Our target was Cytotoxin from Chloroflexota, possibly a single domain of the protein.

Target sequence: MKFRPIQTFWKAYADLPADIKEQARVAFRRFQDGVEHPPFHPLLRIRKMQGHSDIWEGHVNLQYVFTFHIEYDSETGEPTYIFRNIGTHDIYRRP

Starting nanobody, numbered sequentially along the chain: EVQLVESGGGLVQAGGSLRLSCVASGIDLSKRWMAWYRQPPGNERDWVATIVDDDTYYADSVKGRFTVSRDNAKNTLYLQMNSLEPEDTATYYCWDFWDDIWGQGTLVTVSS

Predicted starting complex, target first:
């Protein structure tokens, strides 16, 4: 099971306030655990984004969110979770 | 047990080059989000570069001068630093995002 950032995500993560970076790592450990041992932790509030057929969102806290999409290996069916962006709800303009 | 050990730091003249190494044990670097950070004297740690598989990402301040790479056979992460400036003086750390594992760091001093 694989997890992969794109450049937008990593640059946005690197610019987060220090306490938000720590909360984000907690959220991503919860995410990883929920992938390996379903279901996702309730505080992540994972859902599909309205208006996007294949983009999902999750939550770091009440103000900070992250977005991802899922790619599947054509031979094995194994998912790769592509982290797209992280920040306040402003990222919905560039999910 | 996961360990990351940096080496290759030292004193270099402005305009010079250095190559840092980070040897990993207990993890397979090819499957991890690995990064270099640096901490200038008296400052917070700053992100420098990240590598995931073959994809690389750079802070604007080092883009075009620094190159991150890895050798999966040696389980080693590299940072090639060219055109060094005094502002690059810092302790450089390698870092595993998922487990939040840091190396002990290697000091780079760039003299003018």
């Amino acid at each position: 099971m694989k997890f992969r950032p794109i450049q937008t995500f990593w640059k946005a993560y690197a610019d987060l306030p220090a306490d938000i970076k720590e909360q984000a790592r907690v959220a991503f450990r919860r995410f990883q655990d929920g992938v390996e041992h379903p279901p996702f932790h309730p505080l992540l509030r994972i859902r599909k984004m309205q208006g996007h057929s294949d983009i999902w969102e999750g939550h770091v806290n009440l103000q900070y969110v992250f977005t991802f999409h899922i790619e599947y290996d054509s031979e094995t069916g194994e998912p790769t979770y592509i982290f797209r962006n992280i920040g306040t709800h402003d990222i919905y303009r560039r999910p | 047990e996961v360990q990351l050990v940096e080496s290759g730091g030292g004193l270099v003249q402005a305009g010079g080059s250095l190559r840092l190494s980070c040897v990993a044990s207990g993890i397979d670097l090819s499957k991890r989000w690995m990064a270099w950070y640096r901490q200038p004297p008296g400052n917070e740690r700053d992100w420098v570069a990240t590598i995931v598989d073959d994809d690389t990402y750079y802070a604007d301040s080092v883009k075009g001068r620094f190159t991150v790479s890895r050798d999966n056979a040696k389980n080693t992460l590299y940072l090639q630093m060219n055109s060094l400036e005094p502002e690059d003086t810092a302790t450089y750390y390698c870092w595993d995002f998922w487990d939040d594992i840091w190396g002990q760091g290697t000091l780079v001093t760039v003299s003018s």

Every structure here was computed, and every effect on binding was judged from a predicted interface rather than measured.

## Design 1: position 33

We began with Trp33His in the nanobody's CDR1, which underperformed in silico. The tryptophan had rested against the target's Phe3, Pro5, Trp10 and Phe83, and the variant could not be placed reliably. Histidine is smaller and more polar, probably a poor match for that hydrophobic patch.

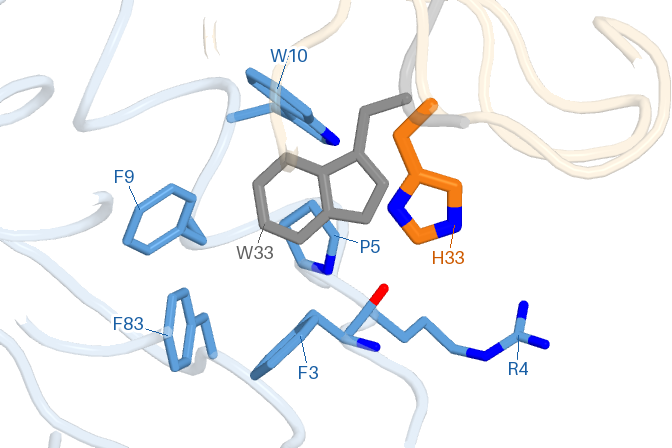
Trp33His near the target's Phe3, Pro5, Trp10 and Phe83, with the old side chain gray, the new one orange and target residues blue. Throughout, dashed lines are the polar contacts of just the one model drawn; the description keeps to bonds found in a majority of the models.

## Design 2: position 100

Asp100Asn, in CDR3, was predicted to weaken binding. The aspartate had formed a salt bridge with the target's Arg25, and the variant had no dependable pose. Asparagine keeps the size but drops the charge, which suggested that the charge mattered.

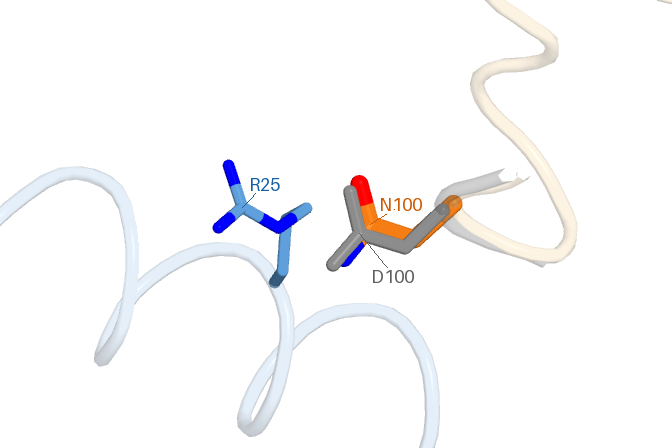
Asp100Asn, overlaid on the parent pose, beside the target's Arg25.

## Design 3: positions 33 and 50

Trp33Tyr/Thr50Leu was expected to reduce affinity, and its placement was uncertain. Tyrosine offers the hydrophobic patch a smaller ring, while leucine cannot make the hydrogen bond that Thr50, in CDR2, had made to the target's Trp10. Either loss could have been responsible.

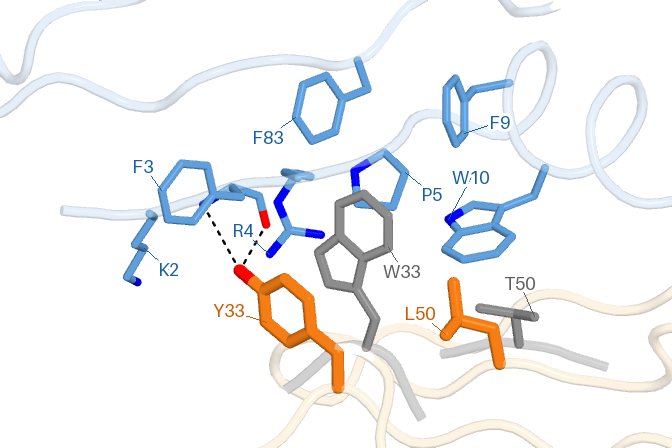
Trp33Tyr/Thr50Leu with the target's Phe3, Pro5, Trp10 and Phe83.

## Design 4: positions 52 and 98

Next came Val52Trp/Trp98Phe, which was predicted to be harmful. In CDR2, Val52 had touched the target's Pro5, and in CDR3, Trp98 had lain against the target's Phe28 and Gln32. No convincing complex emerged, so crowding at 52 and lost contact at 98 both remained possible.

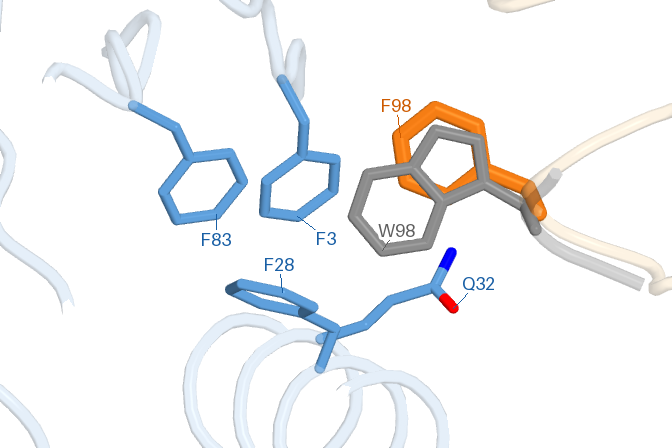
Trp98Phe, overlaid on the parent pose, near the target's Phe28 and Gln32.

## Design 5: positions 53 and 57

Asp53Val/Tyr57Ser, both in CDR2, outperformed the parent sequence in silico and took its place. Tyr57 had hydrogen-bonded to the backbone of the target's Pro5 and touched Ile6 and Gln7, whereas the serine lay against Arg4. Position 53 made no consistent contact before or after.

The whole nanobody shifted, though. Its Trp33 gained packing with the target's Phe28 and a hydrogen bond to Gln32, and its Val52 reached the target's Phe3. Removing a bulky ring may have allowed this, but we could not separate the two mutations.

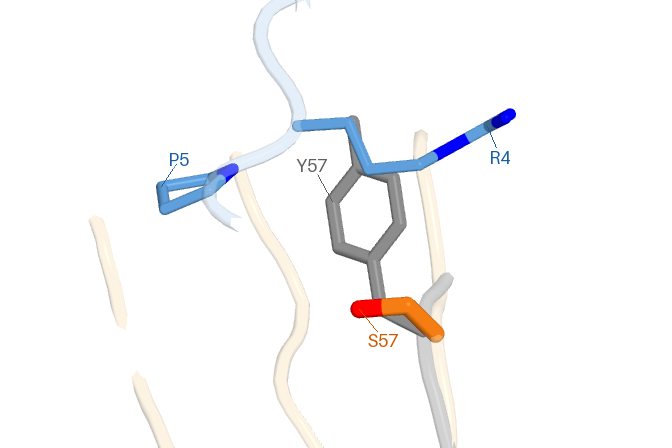
Tyr57Ser near the target's Arg4 and Pro5, with the old binder overlaid on the new pose.

## Design 6: positions 55 and 56

Asp55Ser/Thr56Asn, again in CDR2, was predicted to be harmless but no better, so the parent sequence stayed. Asp55 had touched the target's Lys2 and formed a salt bridge with Arg4. Serine kept the Lys2 contact and traded the bridge for a hydrogen bond to the backbone of Phe3, perhaps an even exchange. Either residue at 56 only grazed Arg4.

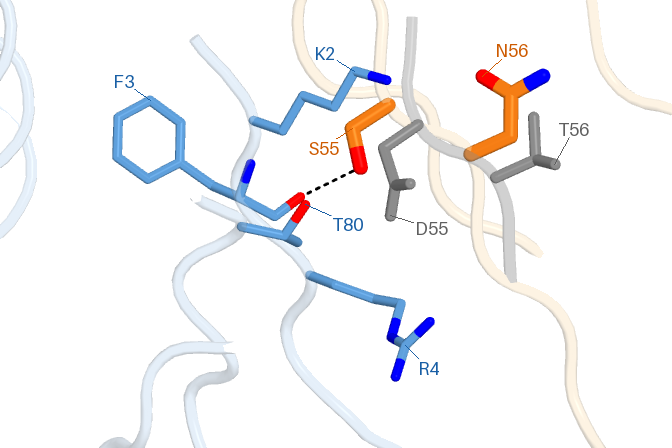
Asp55Ser/Thr56Asn beside the target's Lys2, Phe3 and Arg4.

## Design 7: positions 97 and 98

Phe97Asp/Trp98Tyr, in CDR3, was expected to hurt badly, and it left the pose unresolved. Phe97 had nestled among the target's Trp10, Tyr13, Arg25 and Phe28, with Trp98 against Phe28 and Arg29. Putting a charge into such aromatic surroundings was the likelier problem, although this pair could not prove it.

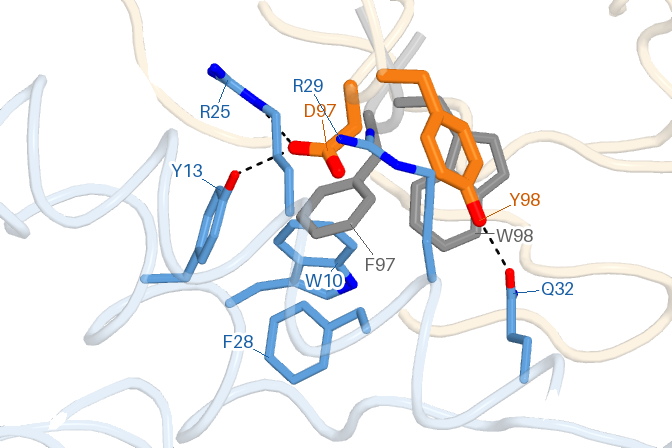
Phe97Asp/Trp98Tyr among the target's Trp10, Tyr13, Arg25, Phe28 and Arg29.

## Design 8: positions 55 and 100

Asp55Arg/Asp100Glu underperformed by a wide margin in silico, with no trustworthy pose. The aspartates had paired with the target's Arg4 and Arg25, respectively. Arginine at 55 would face like charges on the target's Lys2 and Arg4, and the longer glutamate might have misplaced the charge at 100.

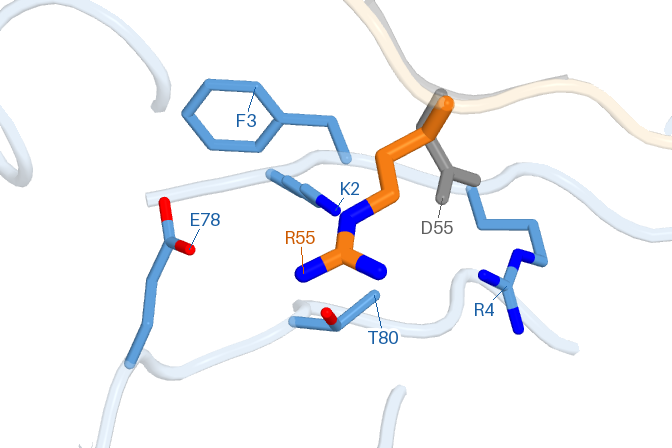
Asp55Arg, overlaid on the parent pose, near the target's Lys2 and Arg4.

## Design 9: positions 55 and 57

For Asp55Asn/Ser57Tyr, the prediction was much weaker binding, and the nanobody had no clear placement. Both original residues had contacted the target's Arg4. Since losing the charge at 55 had been tolerated in design 6, the returning tyrosine may have obstructed the shifted pose, though neither mutation was isolated.

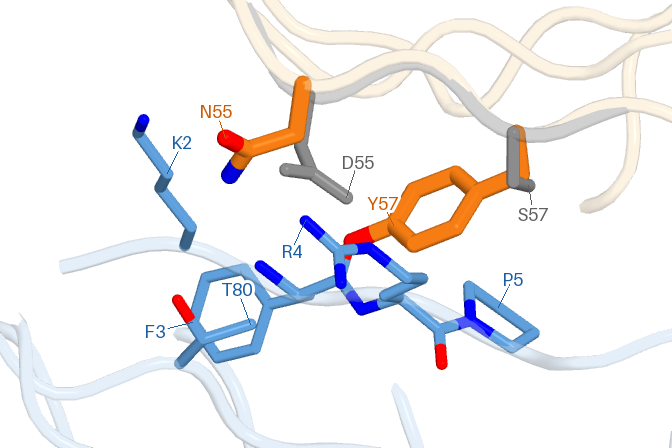
Asp55Asn/Ser57Tyr, overlaid on the parent pose, near the target's Lys2, Arg4 and Pro5.

## Design 10: position 100

Asp100Gln alone was predicted to be very harmful. Glutamine cannot form the salt bridge to the target's Arg25, and no reliable complex was found. With both neutral amides faring poorly, the case for a negative charge here grew.

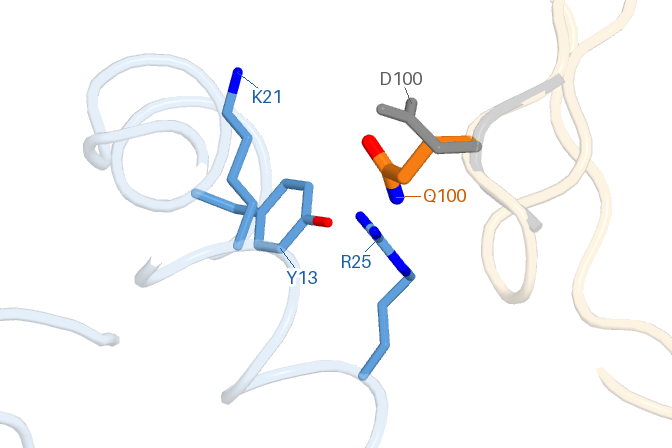
Asp100Gln, overlaid on the parent pose, near the target's Tyr13, Lys21 and Arg25.

## Design 11: position 97

Phe97Leu was expected to reduce affinity sharply, and its pose was uncertain. Leucine is still hydrophobic, so that property was apparently not enough. The target's Trp10, Tyr13, Arg25 and Phe28 seemed to need the broad, flat face of a ring.

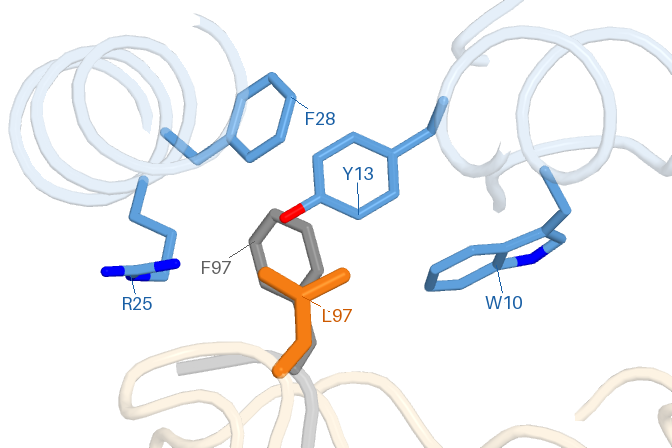
Phe97Leu among the target's Trp10, Tyr13, Arg25 and Phe28.

## Design 12: positions 59 and 100

Ala59Glu/Asp100Arg heavily underperformed in silico and gave no credible pose. Ala59, in CDR2, had only brushed the target's Gln7. At 100, a salt-bridging residue became a positive charge facing the target's Arg25, plausibly the larger problem.

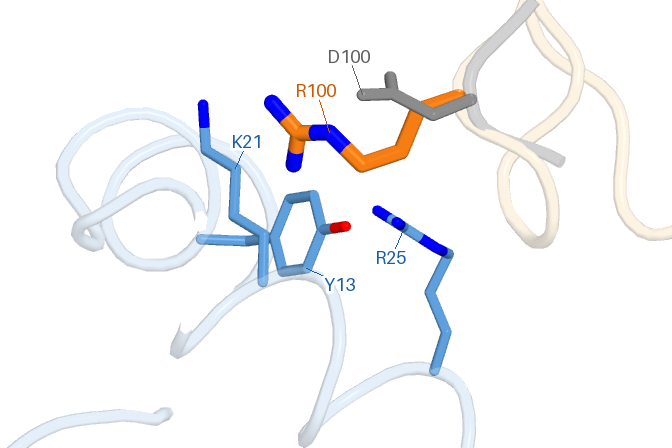
Asp100Arg, overlaid on the parent pose, near the target's Tyr13, Lys21 and Arg25.

## Design 13: positions 52 and 55

Val52Thr/Asp55Glu was predicted to strengthen binding greatly, and it became the parent sequence. Valine had packed against the target's Phe3 and Pro5, while threonine, similar in shape, hydrogen-bonded to the Phe3 backbone. Glutamate kept the salt bridge to the target's Arg4, added one to Lys2, and reached Phe3 and Thr80.

Elsewhere, the nanobody's Trp33 picked up the target's Trp10, and its Ser57 and Asp60 gained hydrogen bonds to the target's Pro5 and Gln7. Its Phe97 lost touch with the target's Phe28. A better polar match to the target's first strand may have explained the gain, but neither mutation could claim it alone.

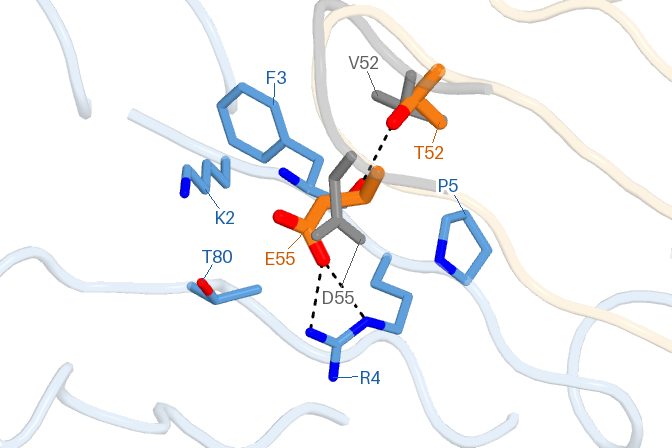
Val52Thr/Asp55Glu along the target's Lys2, Phe3, Arg4, Pro5 and Thr80.

## Design 14: position 55

Glu55Ser was expected to hurt considerably, and the variant could not be positioned with confidence. Serine could not maintain the salt bridges to the target's Lys2 and Arg4. Yet it had been tolerated in design 6, alongside Val52 and Asn56, so the value of an acid here apparently depended on its neighbors.

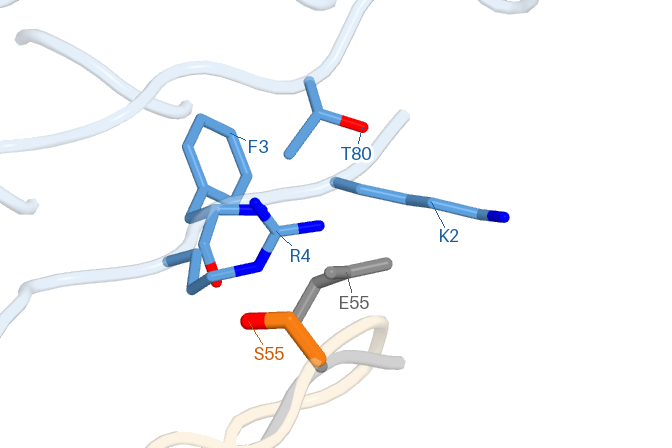
Glu55Ser, overlaid on the parent pose, near the target's Lys2, Phe3, Arg4 and Thr80.

## Design 15: positions 55 and 57

Glu55Asn/Ser57Asp was predicted to weaken binding severely, leaving no settled pose. It removed the charge facing the target's Lys2 and Arg4, and replaced the serine that had hydrogen-bonded to the backbone of Pro5. Moving the acid two positions along did not appear to compensate.

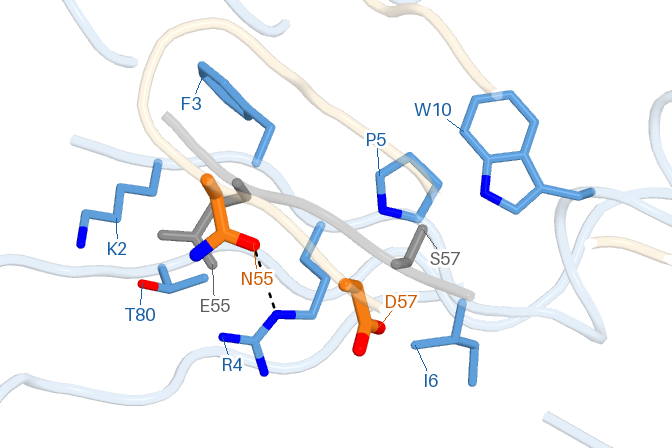
Glu55Asn/Ser57Asp near the target's Lys2, Arg4 and Pro5.

## Design 16: position 98

Trp98Tyr, this time alone, was expected to enhance affinity, and we carried it forward. Tryptophan had packed against the target's Arg25, Phe28, Arg29 and Gln32. Tyrosine kept the last three and added hydrogen bonds to Gln32 and, through backbone, to Arg29. A ring with a hydroxyl seemed to suit this partly polar helix, which also pointed to Phe97Asp as the trouble in design 7.

The nanobody's Lys31 gained a backbone hydrogen bond to the target's Gln32 and a salt bridge with Glu36. There were apparent costs too. The nanobody's Arg32 approached the target's like-charged Arg29, its Trp33 and Thr50 stopped packing against the target's Trp10, and its Ser57 lost the bond to the target's Pro5.

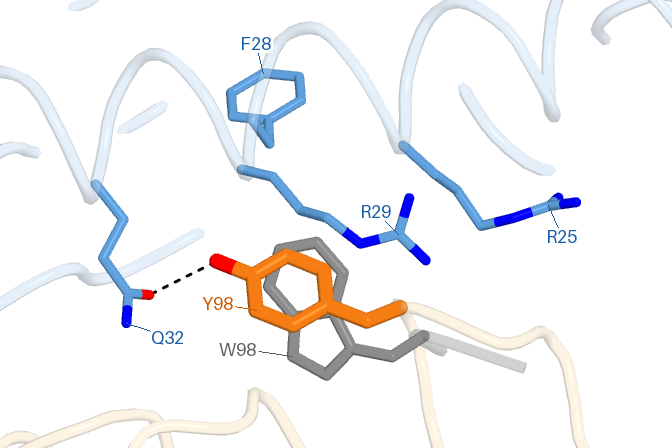
Trp98Tyr against the target's Arg25, Phe28, Arg29 and Gln32.

## Design 17: positions 33 and 56

Trp33Phe/Thr56His was predicted to be strongly harmful, and its pose was unreliable. Trp33 had packed against the target's Phe3, Pro5, Phe28 and Phe83 while hydrogen-bonding to Gln32. Phenylalanine is smaller and lacks that donor. Thr56 had scarcely met the target's Arg4, so suspicion fell mainly on position 33.

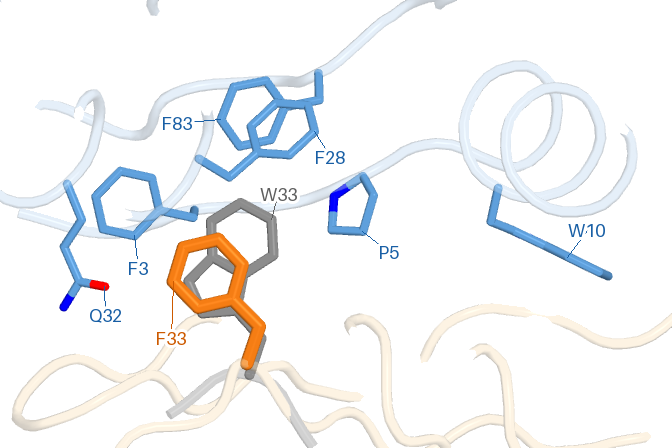
Trp33Phe among the target's Phe3, Pro5, Phe28, Gln32 and Phe83.

## Design 18: position 55

Glu55Asp outperformed in silico and became the parent sequence. In this background, both acids touched the target's Lys2 and formed a salt bridge with Arg4, and aspartate gave up a contact with Phe3. The contacts therefore did not explain the gain. It did hint that Thr52 had been the useful mutation in design 13, although position 98 had changed since.

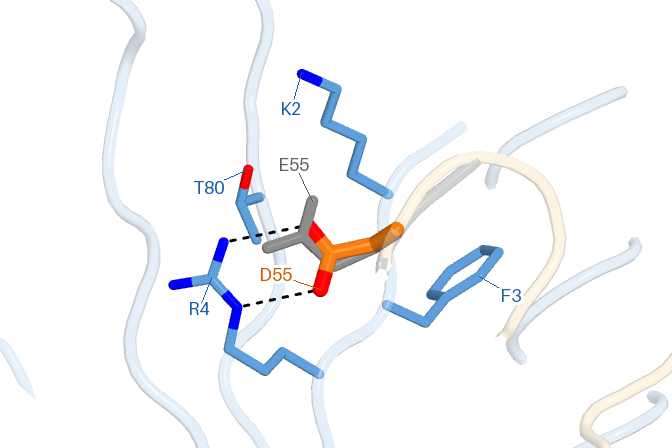
Glu55Asp beside the target's Lys2, Phe3 and Arg4.

## Design 19: positions 53 and 56

Val53Phe/Thr56Ile was expected to reduce affinity. Val53 by now lay against the target's Met1 and Phe3, and phenylalanine extended that contact to Gln32. Isoleucine lost the faint touch that Thr56 had with the target's Arg4.

The nanobody's Asp54 gained packing with the target's Lys2, and its Tyr98 a backbone hydrogen bond to the target's Arg29. However, its Lys31 and Trp33 lost their hydrogen bonds to the target's Gln32, and the salt bridge from Lys31 to the target's Glu36 vanished. The larger ring may have displaced CDR1, though it was not tested alone.

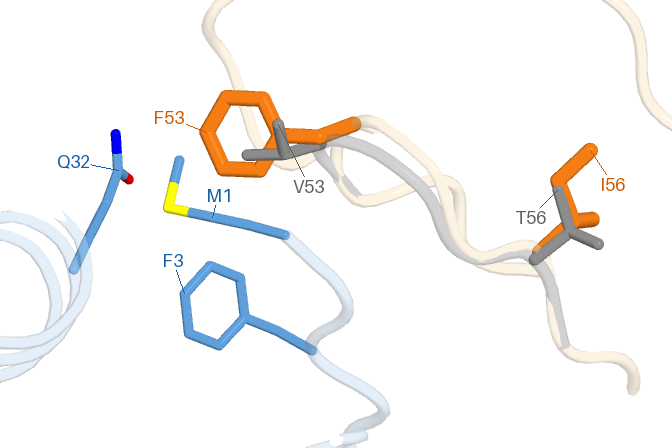
Val53Phe/Thr56Ile with the target's Met1, Phe3 and Gln32.

That left design 18 as the best overall, differing from the start by Val52Thr/Asp53Val/Tyr57Ser/Trp98Tyr. It had a confidently modelled interface and was predicted to bind far better than the starting nanobody.

Final sequence: EVQLVESGGGLVQAGGSLRLSCVASGIDLSKRWMAWYRQPPGNERDWVATITVDDTSYADSVKGRFTVSRDNAKNTLYLQMNSLEPEDTATYYCWDFYDDIWGQGTLVTVSS

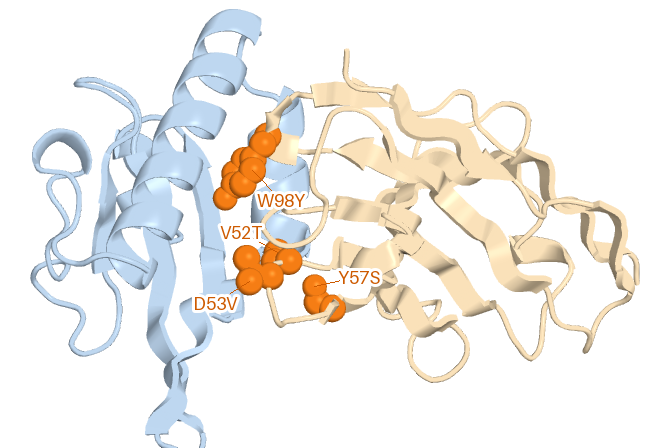
The final complex, with the target pale blue, the binder pale orange and side chains that differ from the start as orange spheres.

So what did this target want? The predictions favored an aromatic core. The nanobody's Trp33 covered the target's Phe3, Pro5, Phe28 and Phe83, and its Phe97 sat among the target's Trp10, Tyr13, Arg25 and Phe28. Tyrosine at 98 combined packing with a hydrogen bond to the target's Gln32. The nanobody's Trp47 and Trp95 also met the target's Trp10, but were never varied.

Around that core, the predictions favored acids facing the target's arginines, with Asp100 opposite Arg25 and Asp55 opposite Arg4. Along the target's first strand, they favored compact nanobody residues: Thr52 bonding to the backbone, Val53 for packing and a small serine at 57.

They argued against smaller rings at 33, non-aromatic residues at 97 and loss of the charge at 100, or at 55 once Thr52 was present. On the weaker evidence of paired mutations, they also disfavored positive charges at 55 and 100 and bulky rings at 52, 53 and 57.